The target is an HTH MarR-type domain-containing protein from Nocardiopsis.

Target sequence: MAGRSSRYWLQHLDRLIDGGFDRMLEGRGLTRRHWQIVHSLNQEPLSVQDLETRVAPFLADDVSDLAPDIDELRERGWVVSRTDGRLALTDKGESVHDELWQEVQDHRARVTQDISAEEYQATVDVLSRMAGNEERR

Starting minibinder sequence: STIAEMLDFMMDMGSAGSFFFLLIRIARVVARLEEIDEDDEEEREELREELRELLEVIRKNRRYRRLFEALQRAYREERRR

Co-folded model of the target and the binder:
């Protein structure tokens, strides 16, 4: 029961939650990859290689690299290459990040509204123990 | 904790919402297994089966596998410090 029920339940959640995130960005003419690049560079300038490493866990199976997305963000004036070769946000890119950040946080708040801080921490604790058990194998 | 920081980052980056709820469900099952009386073998076996099925969901989904591996890396980095 859990396996079949979990598969349908997770498919529904994926459509509602992760698809909802994509639709929120699509309303602004942006892809999830655009957001992920902009948010990563908001934290710090990164080489293309380091940026791709940071974003890799979140990419869909059919995405091979970020070059087209980076080129589009450069064309929009949101991203530049610094003299040290690292990518960085422009002032316009930072402004766009700040506008999107509020919507991302609103989305996250809706997704997690019924999850208490205690349950969140308990989940972290369980995951730490599970990871520790795997290290001892 | 580094796992908590990685989870926060995943939620901010998108495409991890369903994965987050999968992790919560796994954590609930594991916590219940740790609490259950050693004499309640029927419930324990049901919980083990549920855990196995949930972990198989991660194994069969490439995106979930990548996210889970990122959490494992975060744990290992925390231990190295």

All structures and outcomes are computed rather than measured, with each effect inferred by comparing predicted interfaces.

Design 1 applies Asp12→Tyr + Ile24→Met + Glu53→Lys + Leu54→Ile to the template (the best binder so far, initially the starting one). Asp12, in helix 1, pairs with target Arg108 and hydrogen-bonds to Gln105. Ile24 (helix 2) meets target Ile115, while Glu53 and Leu54 (helix 3) lie by the target's N-terminus. Predicted binding gives the template a large advantage. Tyr12 rests against target Trp101, Val104 and Arg108 but forms neither side-chain bond, suggesting that this site prefers an acid. Met24 adds target Thr123, and both helix 3 residues disengage.

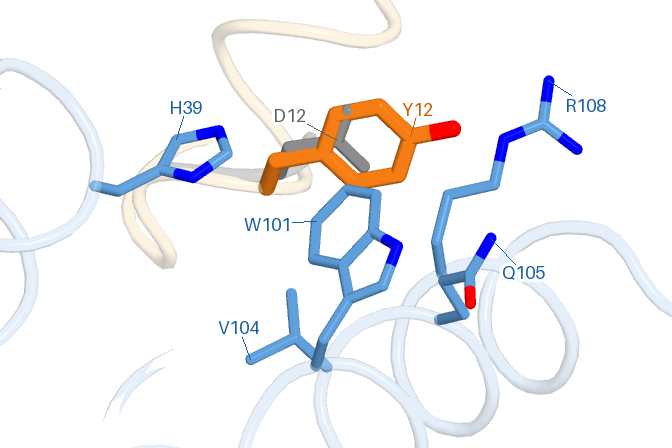
Asp12→Tyr near target Gln105 and Arg108, with the old side chain gray, the new one orange and target residues blue. Here and below, any dashes link polar atoms that lie close in one sampled model; the text follows the consensus of the predictions, so the two can differ.

Design 2 carries Asp8→Tyr + Met13→Thr + Ser18→Lys + Tyr75→Leu. In helix 1, Asp8 bonds to target Arg108 and Tyr120, and Met13 contacts Gln36, His39 and Phe58. Ser18 (helix 2) hydrogen-bonds to target Asp14 and Asp18, and Tyr75 (helix 4) covers the target's last helix. Relative to the template, it probably binds far worse. The complex cannot be modelled reliably, perhaps because several anchors change at once.

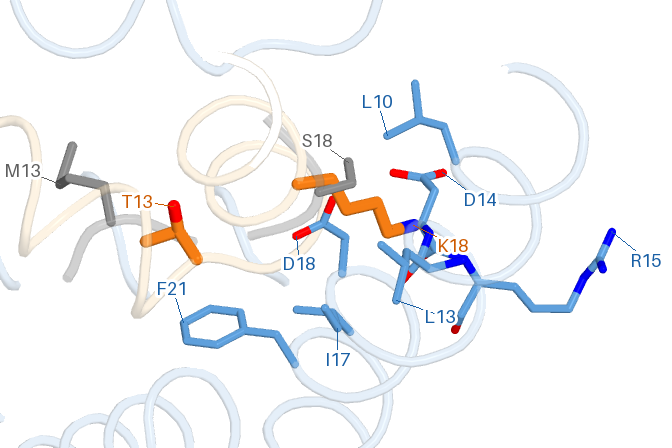
Met13→Thr + Ser18→Lys overlaid on the template's pose, near target Asp14, Ile17 and Asp18.

Design 3 is altered by Phe21→Leu + Phe68→Tyr. Phe21 (helix 2) sits among target Trp9, Leu13, Ile17, Val111 and Ile115, whereas Phe68 (helix 4) has no stable partner. The predicted grip tightens, and this design becomes the template. Leu21 retains only target Val111, and Tyr68 hydrogen-bonds to Glu134. Relieved crowding or the new bond could be responsible.

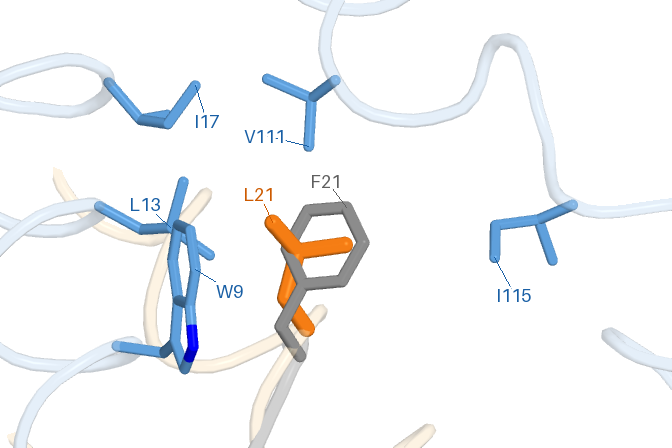
Phe21→Leu among target Trp9, Leu13, Ile17, Val111 and Ile115.

Design 4 carries Ser1→Met + Ser18→Ala + Arg28→Glu + Gln72→Val. N-terminal Ser1 grazes target Val124, Ser18 bonds to Asp14 and Asp18, Arg28 (helix 2) pairs with Glu119, and Gln72 (helix 4) bonds to Glu134. Predicted affinity is down. Met1 is unengaged, while Ala18 and Val72 trade hydrogen bonds for simple contact with target Asp14 and Ala131. Glu28 faces target Glu119, so repulsion plausibly contributes.

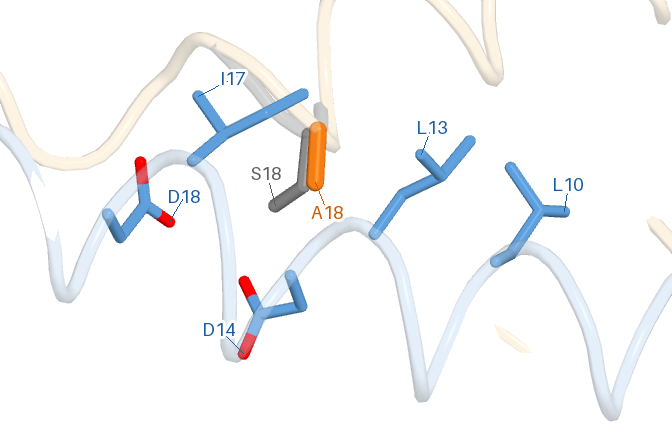
Ser18→Ala beside target Asp14 and Asp18.

Design 5 carries Ala4→Val + Asp12→Met + Leu22→Phe + Ile24→Gln. Ala4 (helix 1) touches target Tyr120 and Val124, and Asp12 bonds to Gln105 and Arg108. In helix 2, Leu22 meets target Leu10, and Ile24 meets Ile115 and Thr123. Computed affinity shows a large decline from the template. Val4 disengages, Phe22 keeps its partner, and Gln24 puts an amide against the target's nonpolar Ile115. Met12, like tyrosine earlier, cannot form the salt bridge, again implicating the lost charge.

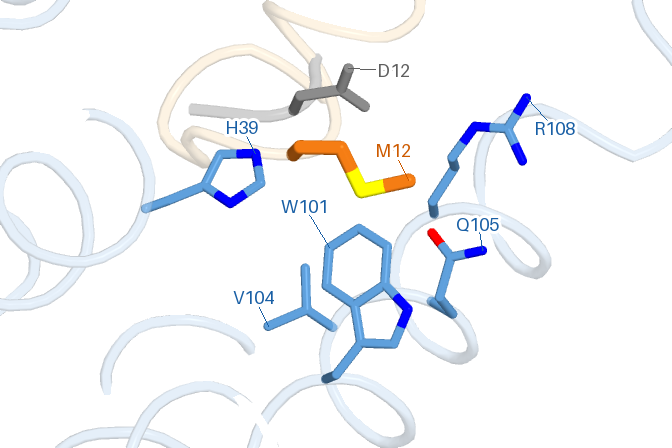
Asp12→Met near target Trp101, Gln105 and Arg108.

Design 6 carries Met11→Leu + Ser18→Ala + Ile24→Val + Glu56→Asp. Met11 (helix 1) contacts target Arg108 and Val111, Ser18 bonds to Asp14 and Asp18, and Ile24 meets Ile115 and Thr123. Glu56 (helix 3) has no steady partner. With these edits, affinity will probably increase, and the design becomes the template. Leu11 lies against target Arg108 and Thr112, Ala18 keeps Asp14, Val24 keeps Ile115, and Asp56 stays free. Compact nonpolar residues may seat the helices better. No edit is isolated, but the hydrogen bonds of binder Ser18 appear dispensable.

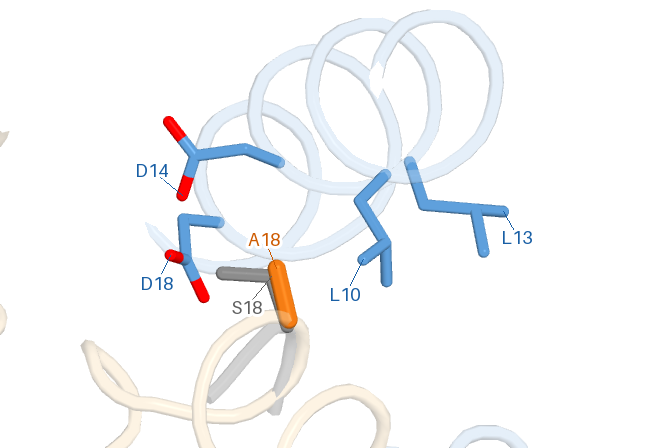
Ser18→Ala near target Leu13, Asp14 and Asp18.

Design 7 carries Ile3→Val + Leu23→Ala. Ile3 (helix 1) spans target Val124, Leu127 and Ser128, and Leu23 (helix 2) touches Leu127. Against the template, predicted binding is a tie, and neither edit is kept. Val3 holds only target Val124, while Ala23 still reaches Leu127. Binder Leu71 now meets Leu127 too, possibly compensating.

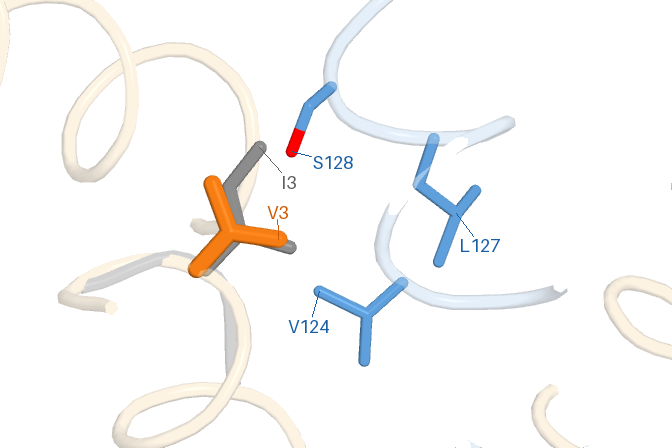
Ile3→Val beside target Val124, Leu127 and Ser128.

Design 8 carries Phe20→Gln + Glu34→Trp + Glu53→Trp + Arg63→Asn. In helix 2, Phe20 rests against target Thr112, Ile115 and Tyr120, and Glu34 pairs with Arg129. Glu53 skims target Arg7, and Arg63 (helix 4) pairs with Asp14 and Asp18. Relative to the template, it probably binds much worse. Gln20 disengages and Asn63 forms no salt bridge. The tryptophans find target surface, at Val126, Arg129 and Met130 and at Arg7, but apparently cannot offset the lost aromatic packing and charge pairs.

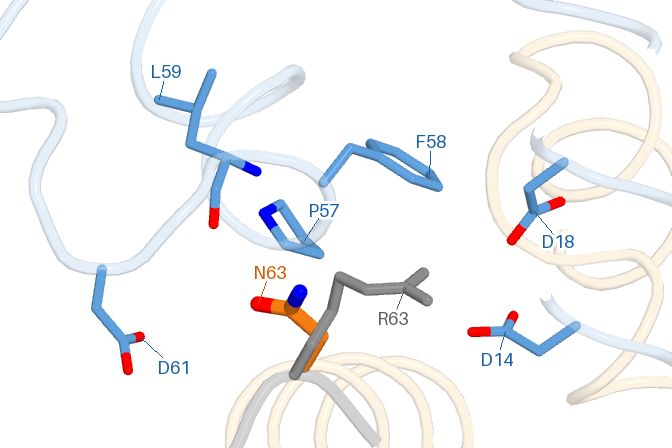
Arg63→Asn near target Asp14, Asp18 and Asp61.

Design 9 is altered by Ala4→Gln + Leu7→Phe + Ala16→Asn + Arg76→Lys. In helix 1, Ala4 touches target Val124, and Leu7 touches Tyr120 and Leu127. Ala16, in the following loop, brushes target Asp18 and Phe58, and Arg76 (helix 4) pairs with Glu135. The modelled grip loosens greatly. Gln4 shifts to target Tyr120, Phe7 adds Thr123 and Val124, Asn16 meets Phe58, and Lys76 lacks the salt bridge. Binder Ile3 and Phe9 shed contacts, suggesting that added bulk displaces helix 1.

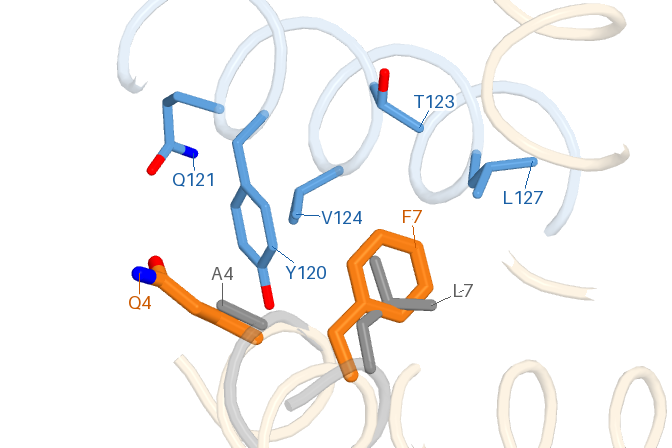
Leu7→Phe + Ala4→Gln near target Tyr120, Val124 and Leu127.

Design 10 carries Leu7→Pro + Leu11→Ile + Ser15→Thr + Ala16→Pro. Leu7 meets target Tyr120 and Leu127, and Leu11 meets Arg108 and Thr112. In the loop, Ser15 contacts target Arg32 and bonds to Gln36, and Ala16 lies near Asp18 and Phe58. Predicted affinity is sharply down. Pro7 loses target Leu127, Ile11 loses Thr112, Thr15 loses its hydrogen bond, and Pro16 touches Asp18. Proline lacks a backbone amide hydrogen and may distort helix 1.

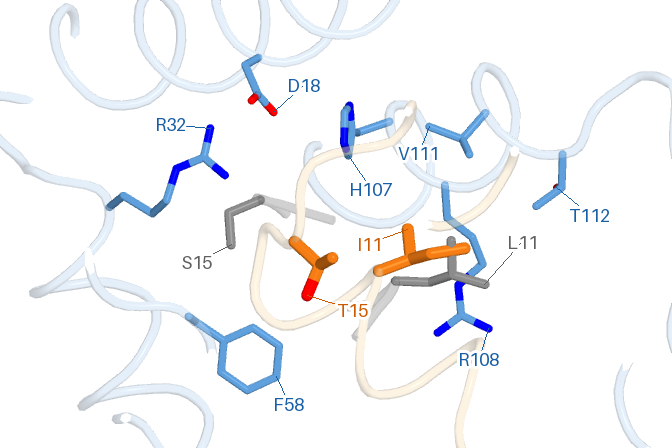
Leu11→Ile + Ser15→Thr near target Arg32, Arg108 and Thr112.

Design 11 carries Ile3→Tyr + Leu21→Val + Ile26→Phe + Arg76→Ser. Ile3 spans target Val124, Leu127 and Ser128, Leu21 touches Val111, Ile26 (helix 2) touches Met130, and Arg76 pairs with Glu135. Computed affinity falls far below the template's. Tyr3 adds a hydrogen bond to the target's Leu127 backbone, Val21 switches to Trp9 and Leu13, and Phe26 adds Val126. Ser76 disengages, but binder Arg79 takes over the salt bridge. These contacts do not readily explain the drop.

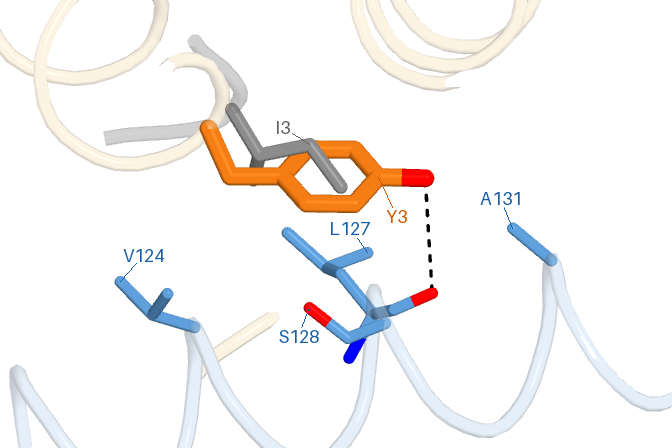
Ile3→Tyr beside target Val124, Leu127 and Ser128.

Design 12 carries Ser1→Met + Leu23→Ile + Arg28→Lys + Leu67→Ile. Ser1 grazes target Val124, Leu23 touches Leu127, Arg28 pairs with Glu119, and Leu67 (helix 4) lies against Pro57 and Phe58. With these edits, affinity will probably decrease greatly. Met1 is free, Ile23 adds target Thr123 and Val126, and Lys28 preserves the salt bridge. Ile67 loses target Phe58 and only skims Pro57, so branching near the backbone may fit poorly here.

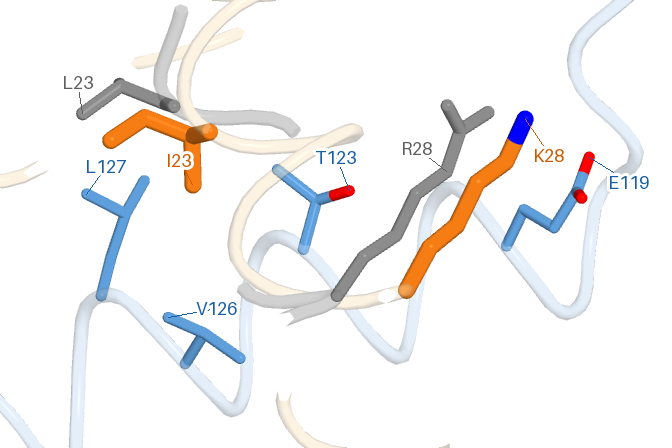
Leu23→Ile + Arg28→Lys near target Glu119, Thr123 and Leu127.

Design 13 carries Leu7→Lys + Phe9→Leu + Leu22→Gly + Val24→Gly. Leu7 meets target Tyr120 and Leu127, and Phe9 (helix 1) meets His39, Gln43, Arg54 and Phe58. Leu22 and Val24 touch target Leu10 and Ile115, respectively. Predicted binding favors the template by a wide margin. No dependable binding arrangement emerges. Lysine brings charge to a nonpolar site, and the glycines may destabilize helix 2.

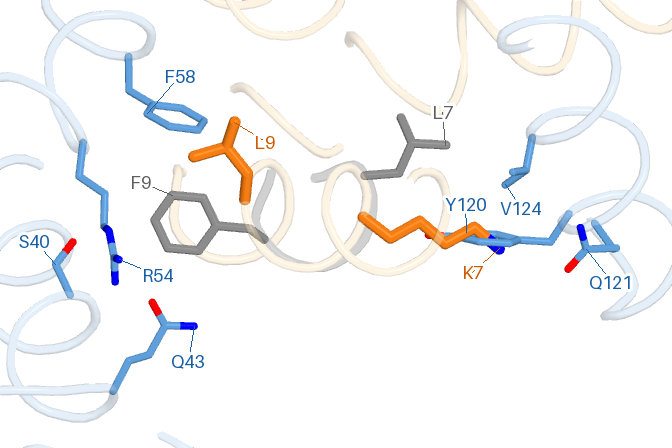
Phe9→Leu + Leu7→Lys overlaid on the template's pose, near target Arg54, Phe58 and Tyr120.

Design 14 carries Leu23→Ala + Val57→Ile. Leu23 touches target Leu127, and Val57 (helix 3) touches Arg7. It probably binds about as well as the template, which is retained. Ile57 moves to target Leu10. Ala23 keeps Leu127, again joined by binder Leu71, suggesting that position 23 needs little bulk.

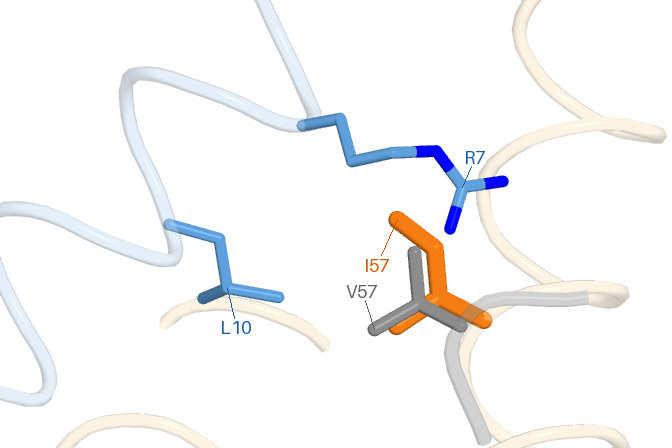
Val57→Ile beside target Arg7 and Leu10.

Design 15 is altered by Glu53→Asp + Tyr68→Met. Glu53 skims target Arg7, and Tyr68 hydrogen-bonds to Glu134. The predicted grip is essentially unchanged, and the template stays. Asp53 remains peripheral and Met68 disengages, while binder Gln72 rebonds to target Ala131 and Glu135. The Tyr68 bond therefore seems replaceable.

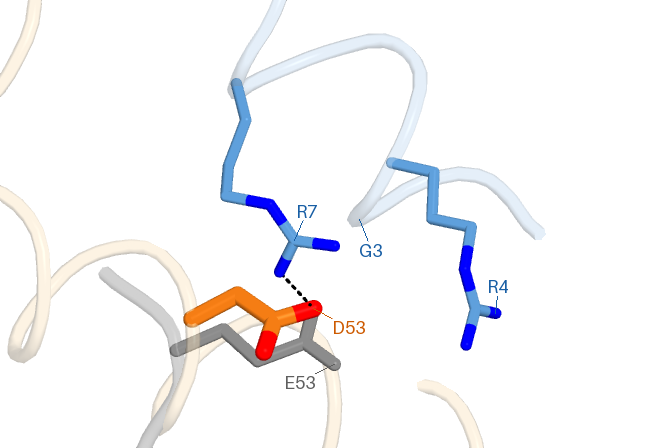
Glu53→Asp near target Gly3, Arg4 and Arg7.

Design 16 carries Asp8→Tyr + Glu53→Lys + Ala70→Gly + Arg76→His. Asp8 bonds to target Arg108 and Tyr120, Glu53 skims Arg7, Ala70 (helix 4) touches Pro57, and Arg76 pairs with Glu135. Predicted affinity is down. Tyr8 and His76 keep their neighbors but lose their polar bonds, Lys53 grazes target Gly3, and Gly70 disengages. The missing salt bridges plausibly contribute.

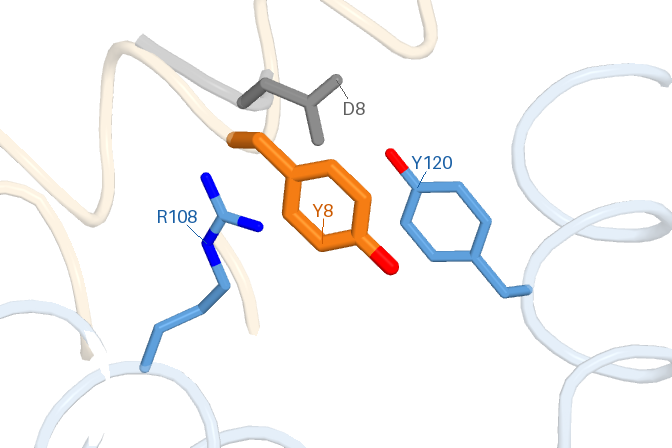
Asp8→Tyr beside target Arg108 and Tyr120.

The best overall is design 6, carrying Met11→Leu + Ser18→Ala + Phe21→Leu + Ile24→Val + Glu56→Asp + Phe68→Tyr. Its interface is confidently modelled, and it is predicted to bind far better than the starting binder.

Final sequence: STIAEMLDFMLDMGSAGAFFLLLVRIARVVARLEEIDEDDEEEREELREELRELLDVIRKNRRYRRLYEALQRAYREERRR

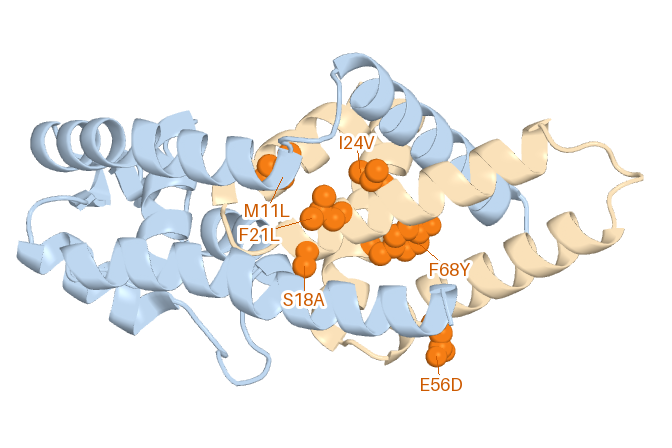
The final complex, with the target pale blue, the binder pale orange and side chains that differ from the start as orange spheres.

The predictions favor a nonpolar binding face flanked by complementary charges, although grouped edits leave individual contributions uncertain. On the binder, they favor acids at 8 and 12 for target Arg108, Arg63 for Asp14 and Asp18, a base at 28 for Glu119, Glu34 for Arg129, and Arg76 for Glu135. Binder Phe9, Met13 and Leu67 cover target Phe58, Phe20 lies against Ile115 and Tyr120, and Tyr75 covers the target's last helix. Compact aliphatic residues suit binder positions 7, 11, 21 and 24, with alanine at 4 and 18, while 3, 23, 53, 57 and 68 tolerate some modest changes. The predictions disfavor removing the charges that flank this face, placing an acid opposite target Glu119, putting polar residues at nonpolar sites, introducing proline or glycine into helices, and adding bulk merely to touch more of the target.